# Editing a minibinder against a Sphingomonas surface-adhesin E family protein

The target is a surface-adhesin E family protein from Sphingomonas.

Target sequence: MLSYFAAIALSLTNAAAADSDWYYVDADSKGSNITFIDKGSIRTNAGGFTEAAMFSVLAQDEEGVSAYRFIVEFDCPANRSHLMTGEMFDSALKSDGPSDMGVEWEGTDPGTQGETILKFVCSKGASAPDSKSLGAAFPLAKGRAILAERAAKKGS

Starting binder sequence: MTEKELIKKIKELAFILGFAVLVFSKPKDKGDNLDEEDKKFLKEKFERGLAILVKREVKEAEEEAQ

Modelled complex:
């Protein structure tokens, strides 16, 4: 039991802590949410698409949700994205696990965070040369700190 | 699956897709809420996601009956 499931469980838990490399990518203009990409997760998958983990943080909890994690695949030449899994987290980073989103590919709409995310993933981060590594931990606290700092600058 | 588990999965799908619409489908400068056009788009996404969930639950039930 532990030899096989321990390896799978360690891969799932360690992907966020040991091998993850979170980078700020974009936020909405009103400071309600902020999105990061795990640059260490960017890879070509078996279907030939570019896959990445994304983590989005809410400035305020909504119905007990503080953050979302998505596994997304991108058809980079076609500017399309496909949400593979989605996962909700509370303020303690507790989750009931990912849900399989299935399955419709969507075009990338101009002026959306999705456009910026696609460009970041498909360029392996080159589109945002000033973005810095935030380390391996899910950037919930760091995301909220960035949003709070931005709100304080605007509120003056 | 139980009714409670199904209701939970449906609620999770709605929350996750609602947020996904904000990130992937709504222009950044139009805010953090869903207007009527956004809700129509979310409904279309939700209907597709729900159909997939139902199809998988039916397939799993058929496999368990074998």
């Amino acid at each position: 039991m532990l030899s096989y499931f321990a390896a799978i469980a360690l891969s799932l838990t360690n992907a966020a802590a040991a091998d993850s490399d979170w980078y700020y990518v974009d936020a909405d203009s009103k400071g309600s949410n902020i999105t990061f990409i795990d640059k260490g997760s960017i890879r070509t998958n078996a279907g030939g698409f570019t896959e990445a983990a994304m983590f989005s943080v809410l400035a305020q909890d909504e119905e007990g949700v503080s953050a979302y994690r998505f596994i997304v695949e991108f058809d980079c030449p076609a500017n399309r994205s496909h949400l593979m899994t989605g996962e909700m987290f509370d303020s303690a980073l507790k989750s009931d696990g990912p849900s399989d989103m299935g399955v419709e590919w969507e075009g990338t709409d101009p002026g959306t965070q999705g456009e910026t995310i696609l460009k970041f993933v498909c360029s392996k981060g080159a589109s945002a040369p000033d973005s810095k590594s935030l380390g391996a931990a899910f950037p919930l606290a760091k995301g909220r700190a960035i949003l709070a700092e931005r709100a304080a600058k605007k509120g003056s | 699956m139980t009714e409670k588990e199904l209701i939970k999965k449906i609620k999770e799908l709605a929350f996750i897709l609602g947020f996904a619409v904000l990130v992937f489908s709504k222009p950044k400068d139009k805010g953090d809420n869903l207007d009527e056009e956004d809700k129509k788009f979310l409904k279309e996404k939700f209907e597709r996601g729900l159909a997939i969930l139902v199809k998988r639950e039916v397939k799993e039930a058929e496999e368990e009956a074998q």

All structures and changes in binding described here are computed predictions, not measurements.

## Round 1: Glu12→Ile

Glu12→Ile, in the binder's first helix, gives a far better predicted binder. The glutamate lies against target Met88 and hydrogen-bonds to Ser99, but also sits near the like charge of Asp96. Isoleucine keeps only the Met88 contact. Relief of the repulsion and a nonpolar partner for the methionine probably outweigh the lost hydrogen bond. This design becomes the parent sequence.

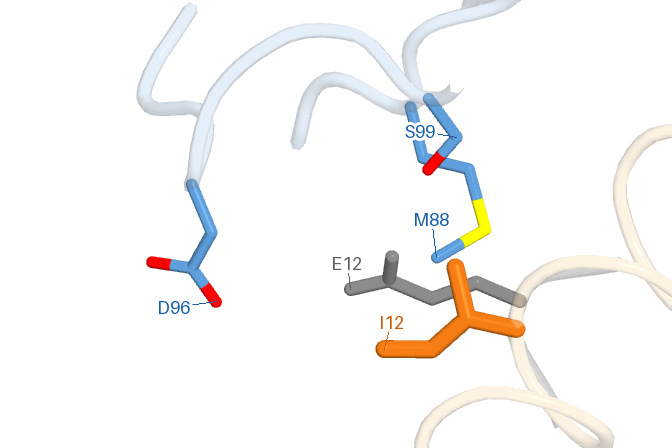
Glu12→Ile near target Met88, Asp96 and Ser99, with the old side chain in gray, the new one in orange and target residues in blue. Throughout, dashed lines are the polar contacts of just the one model drawn; the description keeps to bonds found in a majority of the models.

## Round 2: Val23→Phe, Pro27→Ala, Ile52→Asn

Together, Val23→Phe, Pro27→Ala and Ile52→Asn make a far poorer predicted binder, with no reliable placement on the target. In the parent sequence, Val23 meets target Gln113 and bonds to Gly114 backbone to backbone, Pro27 grazes Gly111 and Thr112, and Ile52 rests against Glu104. Crowding by phenylalanine or a looser binder loop could contribute.

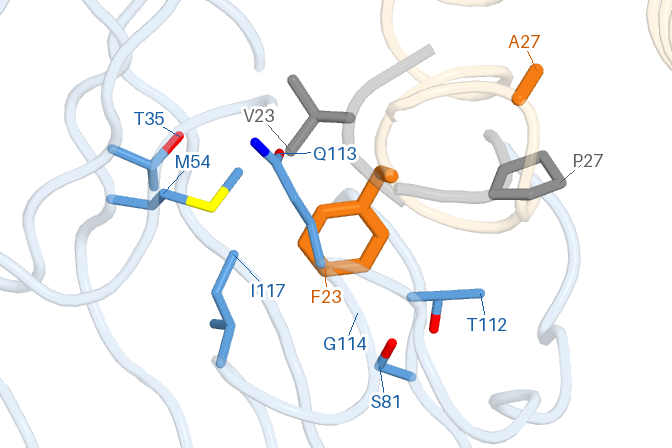
Val23→Phe and Pro27→Ala, with target residues including Met54, Thr112, Gln113 and Gly114.

## Round 3: Phe41→Asp

Phe41→Asp, in the second helix, leaves predicted binding essentially unchanged. The phenylalanine only brushes target Asp109. Aspartate puts a like charge there, and binder Lys45 loses its salt bridge to target Glu106, yet this peripheral site appears tolerant. The edit is not kept.

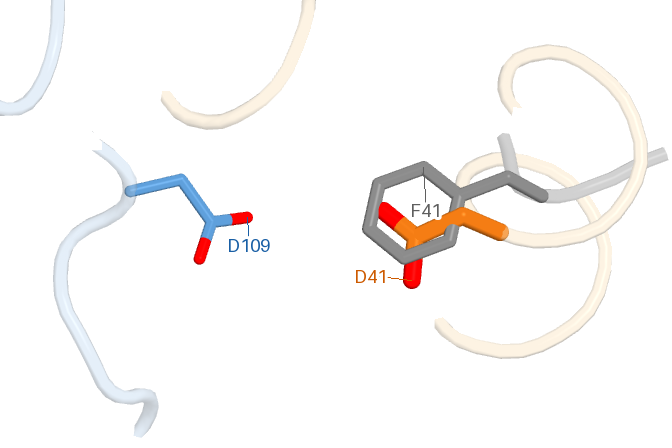
Phe41→Asp beside target Asp109.

## Round 4: Phe15→Tyr, Phe41→Leu, Leu53→Phe

A poorer predicted binder results from Phe15→Tyr, Phe41→Leu and Leu53→Phe. Tyr15 keeps target Glu63 and Met88 and adds Val65, but neither of the other new side chains holds a steady contact. Losing the nonpolar contact of Leu53 with target Met101 and Val103 is a plausible cost, though it is not isolated.

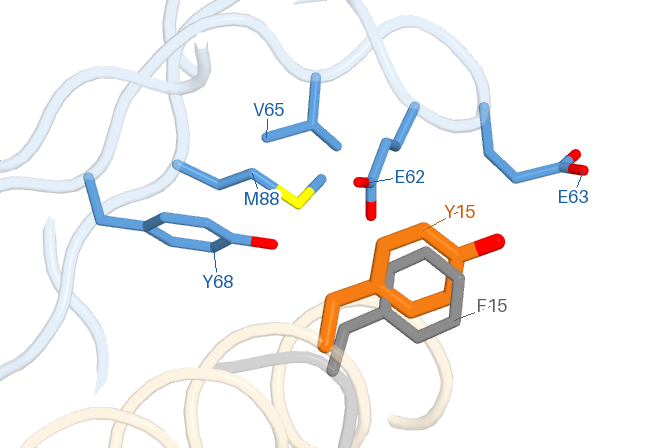
Phe15→Tyr near target Glu63, Val65 and Met88.

## Round 5: Phe24→Thr

With Phe24→Thr, the design is a far poorer predicted binder and has no dependable pose. The first-helix phenylalanine covers target Met54, Val72 and Gly114, while its backbone hydrogen-bonds to Thr112. Small, polar threonine probably cannot fill this hydrophobic site.

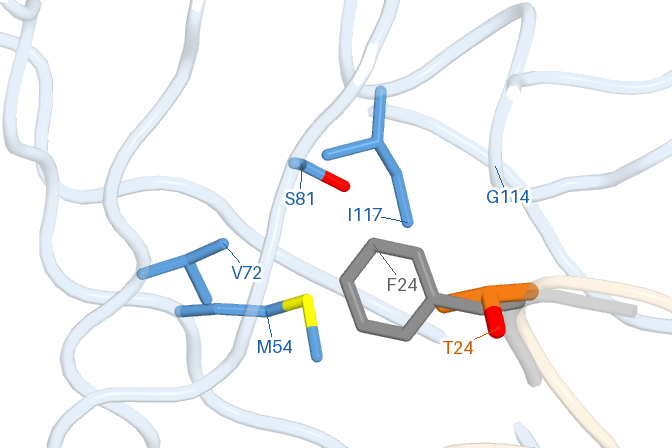
Phe24→Thr among target Met54, Val72 and Gly114.

## Round 6: Phe19→Leu, Ile52→Met, Arg56→Pro

Phe19→Leu, Ile52→Met and Arg56→Pro yield a far poorer predicted binder, whose position is uncertain. In the parent sequence, Phe19 spans target Asn33, Ser56, Leu58, Tyr68 and Phe70, Ile52 meets Glu104, and Arg56 forms a salt bridge with Asp100. Leucine may underfill the aromatic site, and proline may disrupt the second helix.

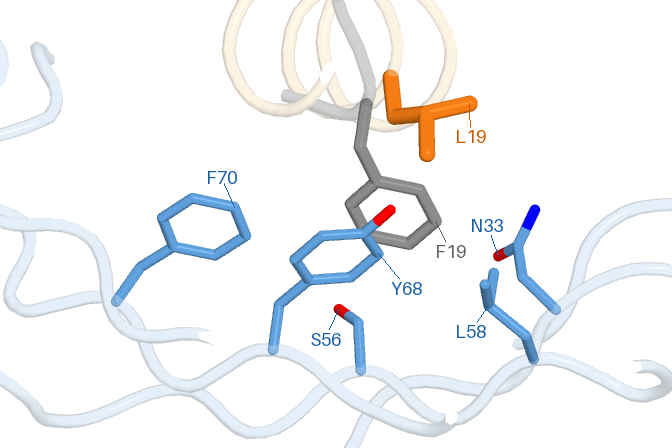
Phe19→Leu among target Asn33, Ser56, Leu58, Tyr68 and Phe70.

## Round 7: Phe15→Arg, Leu22→Ile, Glu60→Lys

The combination of Phe15→Arg, Leu22→Ile and Glu60→Lys is a better predicted binder. Like phenylalanine, Arg15 lies along target Glu63 and Met88, but it adds a salt bridge to Glu63 and a hydrogen bond to the Glu62 backbone. Binder Ile22 only grazes target Asn33, and position 60 makes no lasting contact before or after. Charge pairing with the acidic loop is a likely explanation, though not tested alone. All three edits enter the parent sequence.

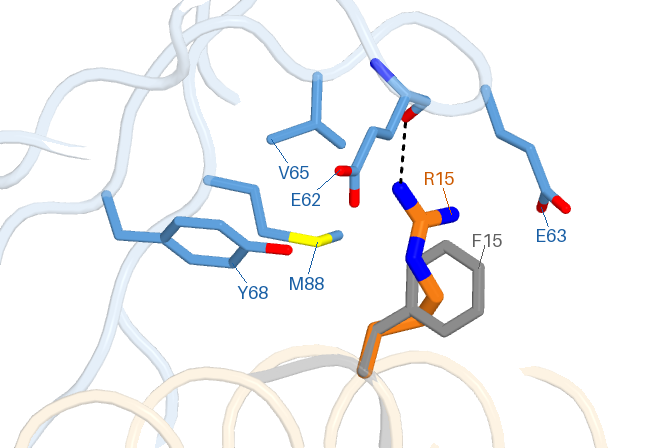
Phe15→Arg near target Glu62, Glu63 and Met88.

## Round 8: Ser25→Ile

Ser25→Ile gives neither a better nor a poorer predicted binder. This first-helix position trades a faint contact with target Thr112 for one with Glu106, while binder Phe24 loses its backbone hydrogen bond to Thr112. The changes may offset each other, and serine stays.

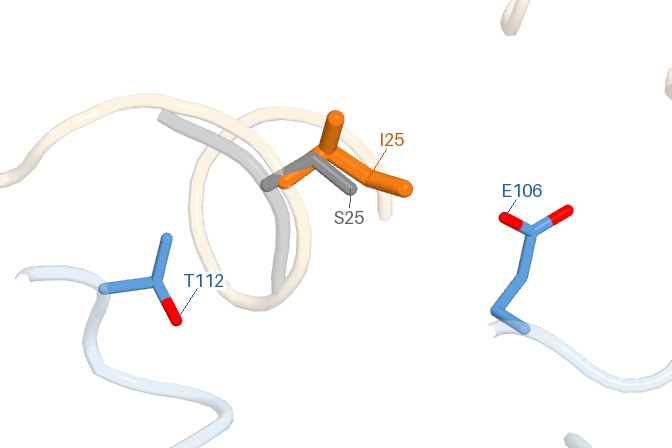
Ser25→Ile with target Glu106 and Thr112.

## Round 9: Phe24→Tyr

Phe24→Tyr makes a poorer predicted binder. The ring still meets target Met54 and Gly114, but exchanges Val72 for Ile117. The added hydroxyl finds no hydrogen-bond partner on the target, which suggests that the site suits a wholly nonpolar ring.

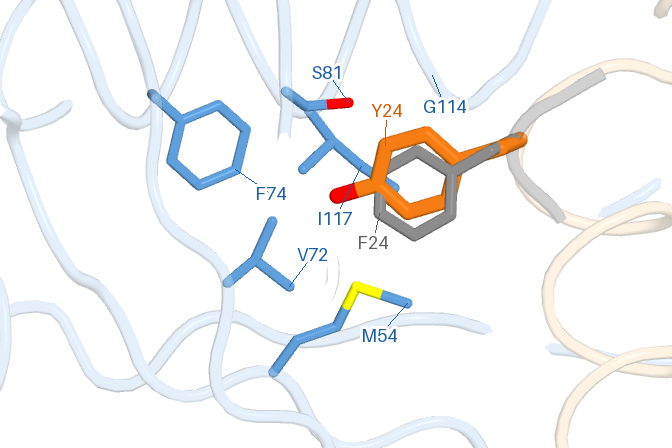
Phe24→Tyr among target Met54, Val72, Gly114 and Ile117.

## Round 10: Phe19→Trp, Phe24→Tyr, Arg56→Gln

The design carrying Phe19→Trp, Phe24→Tyr and Arg56→Gln is a poorer predicted binder. Trp19 hydrogen-bonds to target Glu62 but leaves Asn33, Ser56 and Phe70. Tyr24 now bonds to target Ser81, again without touching Val72, and Gln56 moves from Asp100 to the Gly102 backbone. The new polar bonds seem not to compensate for the displaced rings. Because Tyr24 is unfavorable alone, the cost of tryptophan is uncertain.

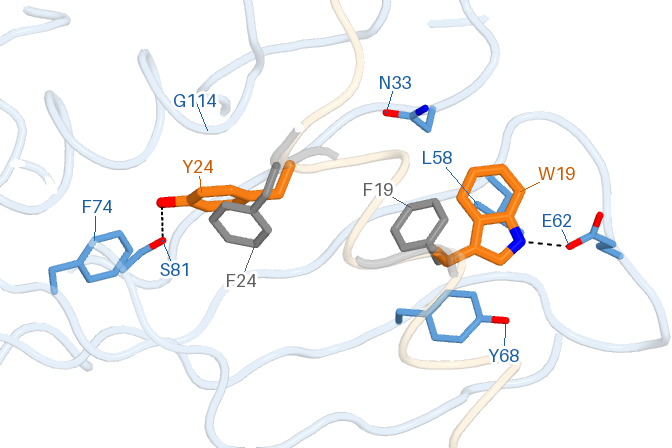
Phe24→Tyr and Phe19→Trp, with target residues including Leu58, Glu62, Tyr68 and Ser81.

## Round 11: Arg56→Lys

After Arg56→Lys, the design is a comparable predicted binder. Arginine touches target Asp100 and bonds to its backbone, whereas lysine forms a salt bridge with Asp100 and bonds to the Gly102 backbone. Either long, basic side chain appears to suit this loop. The parent sequence keeps arginine.

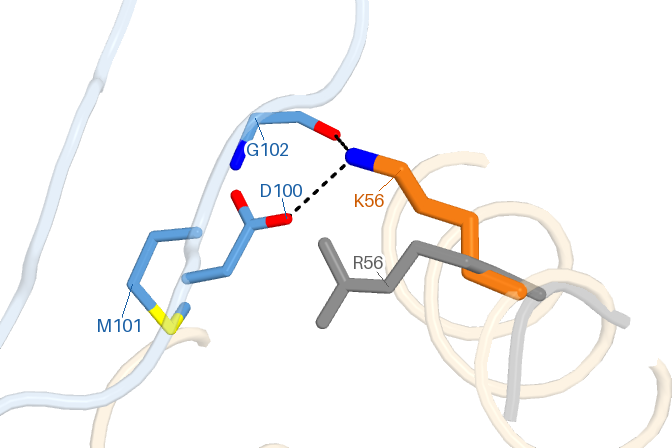
Arg56→Lys beside target Asp100, Met101 and Gly102.

## Round 12: Ile12→Val

Ile12→Val makes no clear difference to predicted binding and is not adopted. Both side chains contact target Met88, consistent with the first round's gain coming from an uncharged, nonpolar residue more than from its exact size.

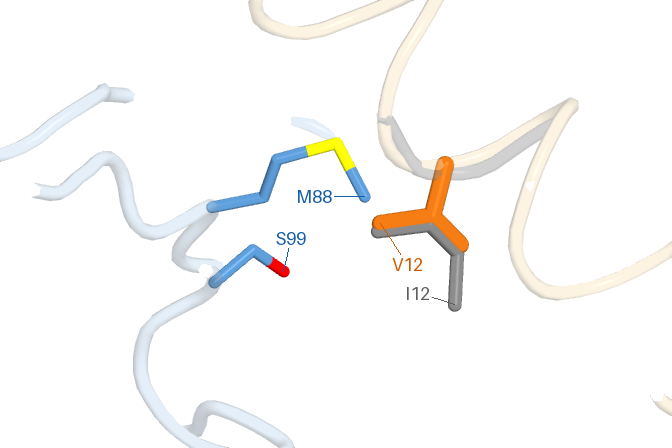
Ile12→Val near target Met88 and Ser99.

## Round 13: Phe24→Tyr, Lys28→Arg, Leu53→Ala

Phe24→Tyr, Lys28→Arg and Leu53→Ala produce a poorer predicted binder. Tyr24 again lacks target Val72. In the binder's loop, Arg28 preserves the lysine's salt bridge to target Asp26 and hydrogen bond to Thr116, but loses Gln113. Ala53 gives up target Val103 and scarcely reaches Met101. Tyrosine alone could account for the decline, so the other edits are hard to judge.

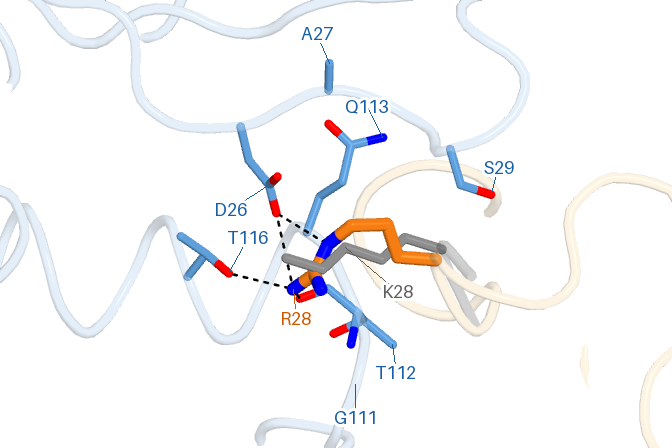
Lys28→Arg among target residues including Asp26, Gly111, Gln113 and Thr116.

## Round 14: Ser25→Thr, Asp29→Asn, Ile52→Leu

With Ser25→Thr, Asp29→Asn and Ile52→Leu, the design is an equivalent predicted binder. Binder positions 25 and 29 stay marginal, near target Thr112 and Ser29 respectively, and Leu52 retains the isoleucine's contacts with Val103 and Glu104. These conservative edits change little, and none is carried forward.

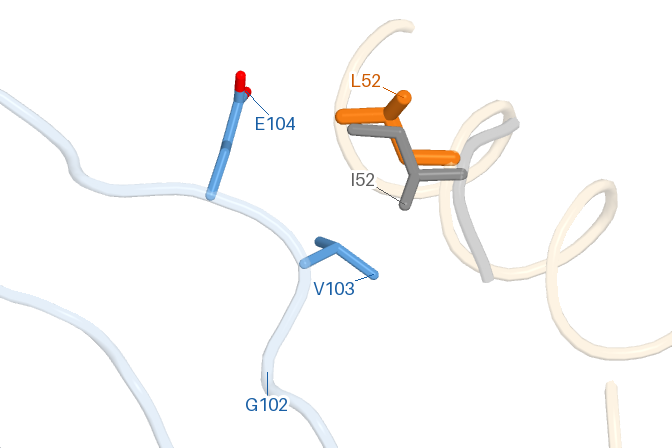
Ile52→Leu beside target Gly102, Val103 and Glu104.

## Round 15: Val23→Ile, Phe24→Leu, Ile52→Pro

Combining Val23→Ile, Phe24→Leu and Ile52→Pro gives a poorer predicted binder. Ile23 shifts from target Gln113 to Asn33 and Met54. Leu24 keeps only Met54, and Pro52 leaves target Val103 and Glu104. Incomplete filling of the phenylalanine's site and a proline within the second helix are both plausible causes.

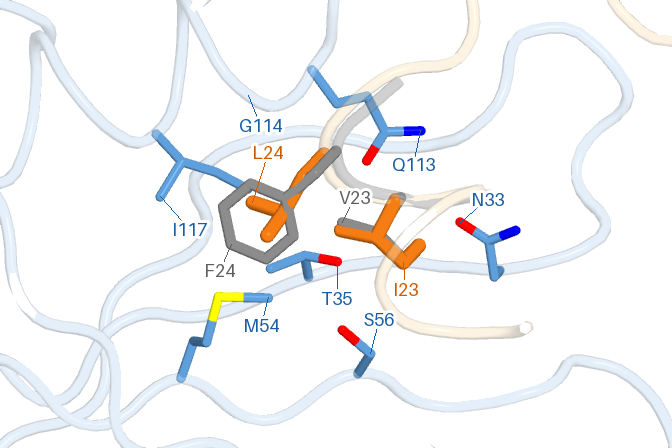
Val23→Ile and Phe24→Leu, with target residues including Asn33, Met54, Gln113 and Gly114.

## Round 16: Val23→Tyr, Phe24→His, Arg48→Asn

A far poorer predicted binder comes from Val23→Tyr, Phe24→His and Arg48→Asn. Tyr23 touches target Asn33 but loses Gln113 and the backbone bond to Gly114. The smaller, more polar His24 keeps target Met54 without Val72, and Asn48 forfeits the arginine's salt bridge to Glu104. Losses on both binder helices may add up.

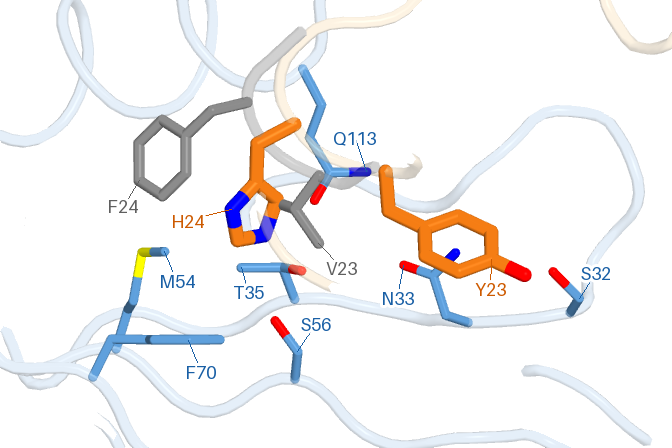
Phe24→His and Val23→Tyr, with target residues including Asn33, Met54 and Gln113.

## Round 17: Arg15→Lys

Arg15→Lys gives a similar predicted binder and is not retained. Lysine keeps the contact with target Met88 and the salt bridge to Glu63, but loses the bond to the Glu62 backbone. The positive charge therefore seems to matter more than that bond.

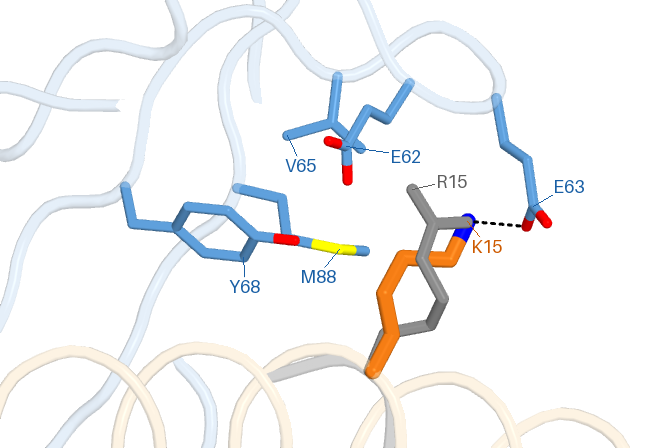
Arg15→Lys near target Glu62, Glu63 and Met88.

## Round 18: Leu13→Val, Arg15→Gln, Lys45→Leu

The design with Leu13→Val, Arg15→Gln and Lys45→Leu is a far poorer predicted binder. Val13 meets target Met101, which leucine only skims. Gln15 keeps target Met88 but loses Glu62 and Glu63, and Leu45 cannot form the salt bridge to Glu106. Removing positive charges that face acidic loops probably contributes, although the Glu106 bridge disappears in round 3 without clear cost.

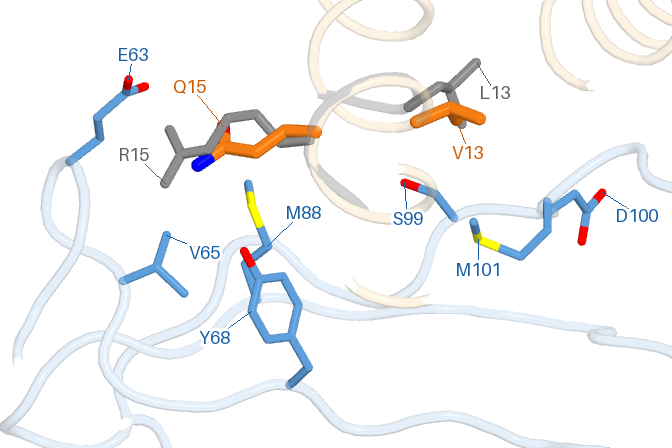
Arg15→Gln and Leu13→Val, with target residues including Glu63, Met88 and Met101.

## Round 19: Leu17→Ala

Leu17→Ala leaves predicted binding about where it was. Both residues make only glancing contact with target Met101, so this first-helix side chain appears to contribute little. The parent sequence is unchanged.

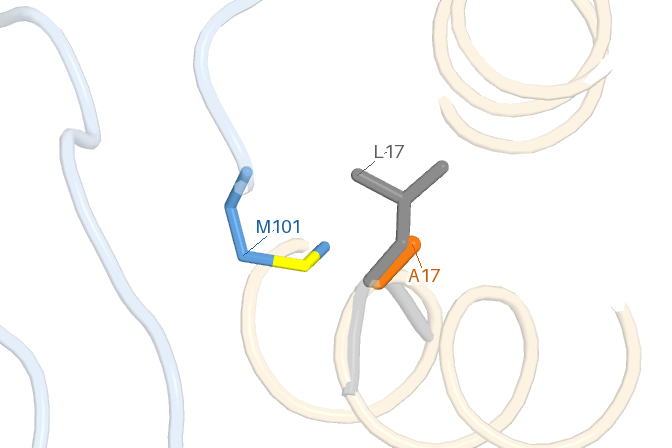
Leu17→Ala beside target Met101.

## Final design

The best design is that of round 7, carrying Glu12→Ile, Phe15→Arg, Leu22→Ile and Glu60→Lys. It is a far better predicted binder than the starting sequence, and its interface is modelled with confidence.

Final binder sequence: MTEKELIKKIKILARILGFAVIVFSKPKDKGDNLDEEDKKFLKEKFERGLAILVKREVKKAEEEAQ

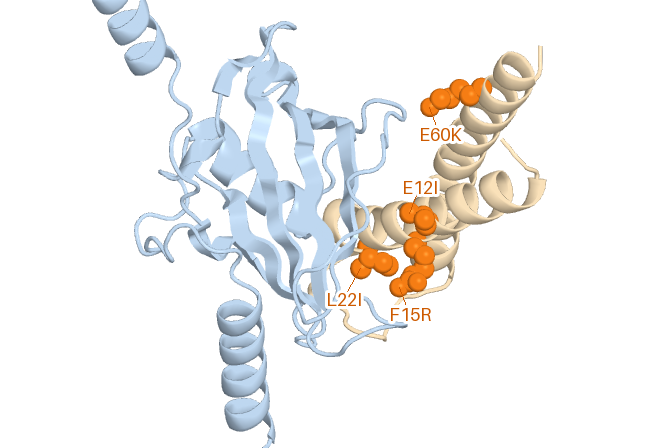
The final complex, with the target in pale blue, the binder in pale orange and side chains that differ from the start as orange spheres.

## What the predictions favor

The predictions favor a nonpolar first helix laid across the target's strands. The clearest preference is for binder Phe24 over target Met54 and Val72, where tyrosine is poorer and threonine far poorer. Binder Phe19 and Ile16 cover the patch around target Tyr68 and Phe70, though Phe19 is changed only in combinations and Ile16 is never edited. Position 12 suits isoleucine or valine against target Met88, and valine at 23 fares better than the combinations with larger residues there.

Around this core, the models favor basic binder residues facing target acids: arginine or lysine at 15 for Glu63 and at 56 for Asp100, and, on less direct evidence, Lys28 for Asp26, Lys45 for Glu106 and Arg48 for Glu104. Aliphatic residues at binder positions 52 and 53 cover the target's Met101–Glu104 stretch, while positions 17, 25 and 41 tolerate change. The predictions argue against an acid near target Asp96, polar or smaller replacements for Phe24 and, more tentatively, proline in the second helix or removing several basic contacts at once.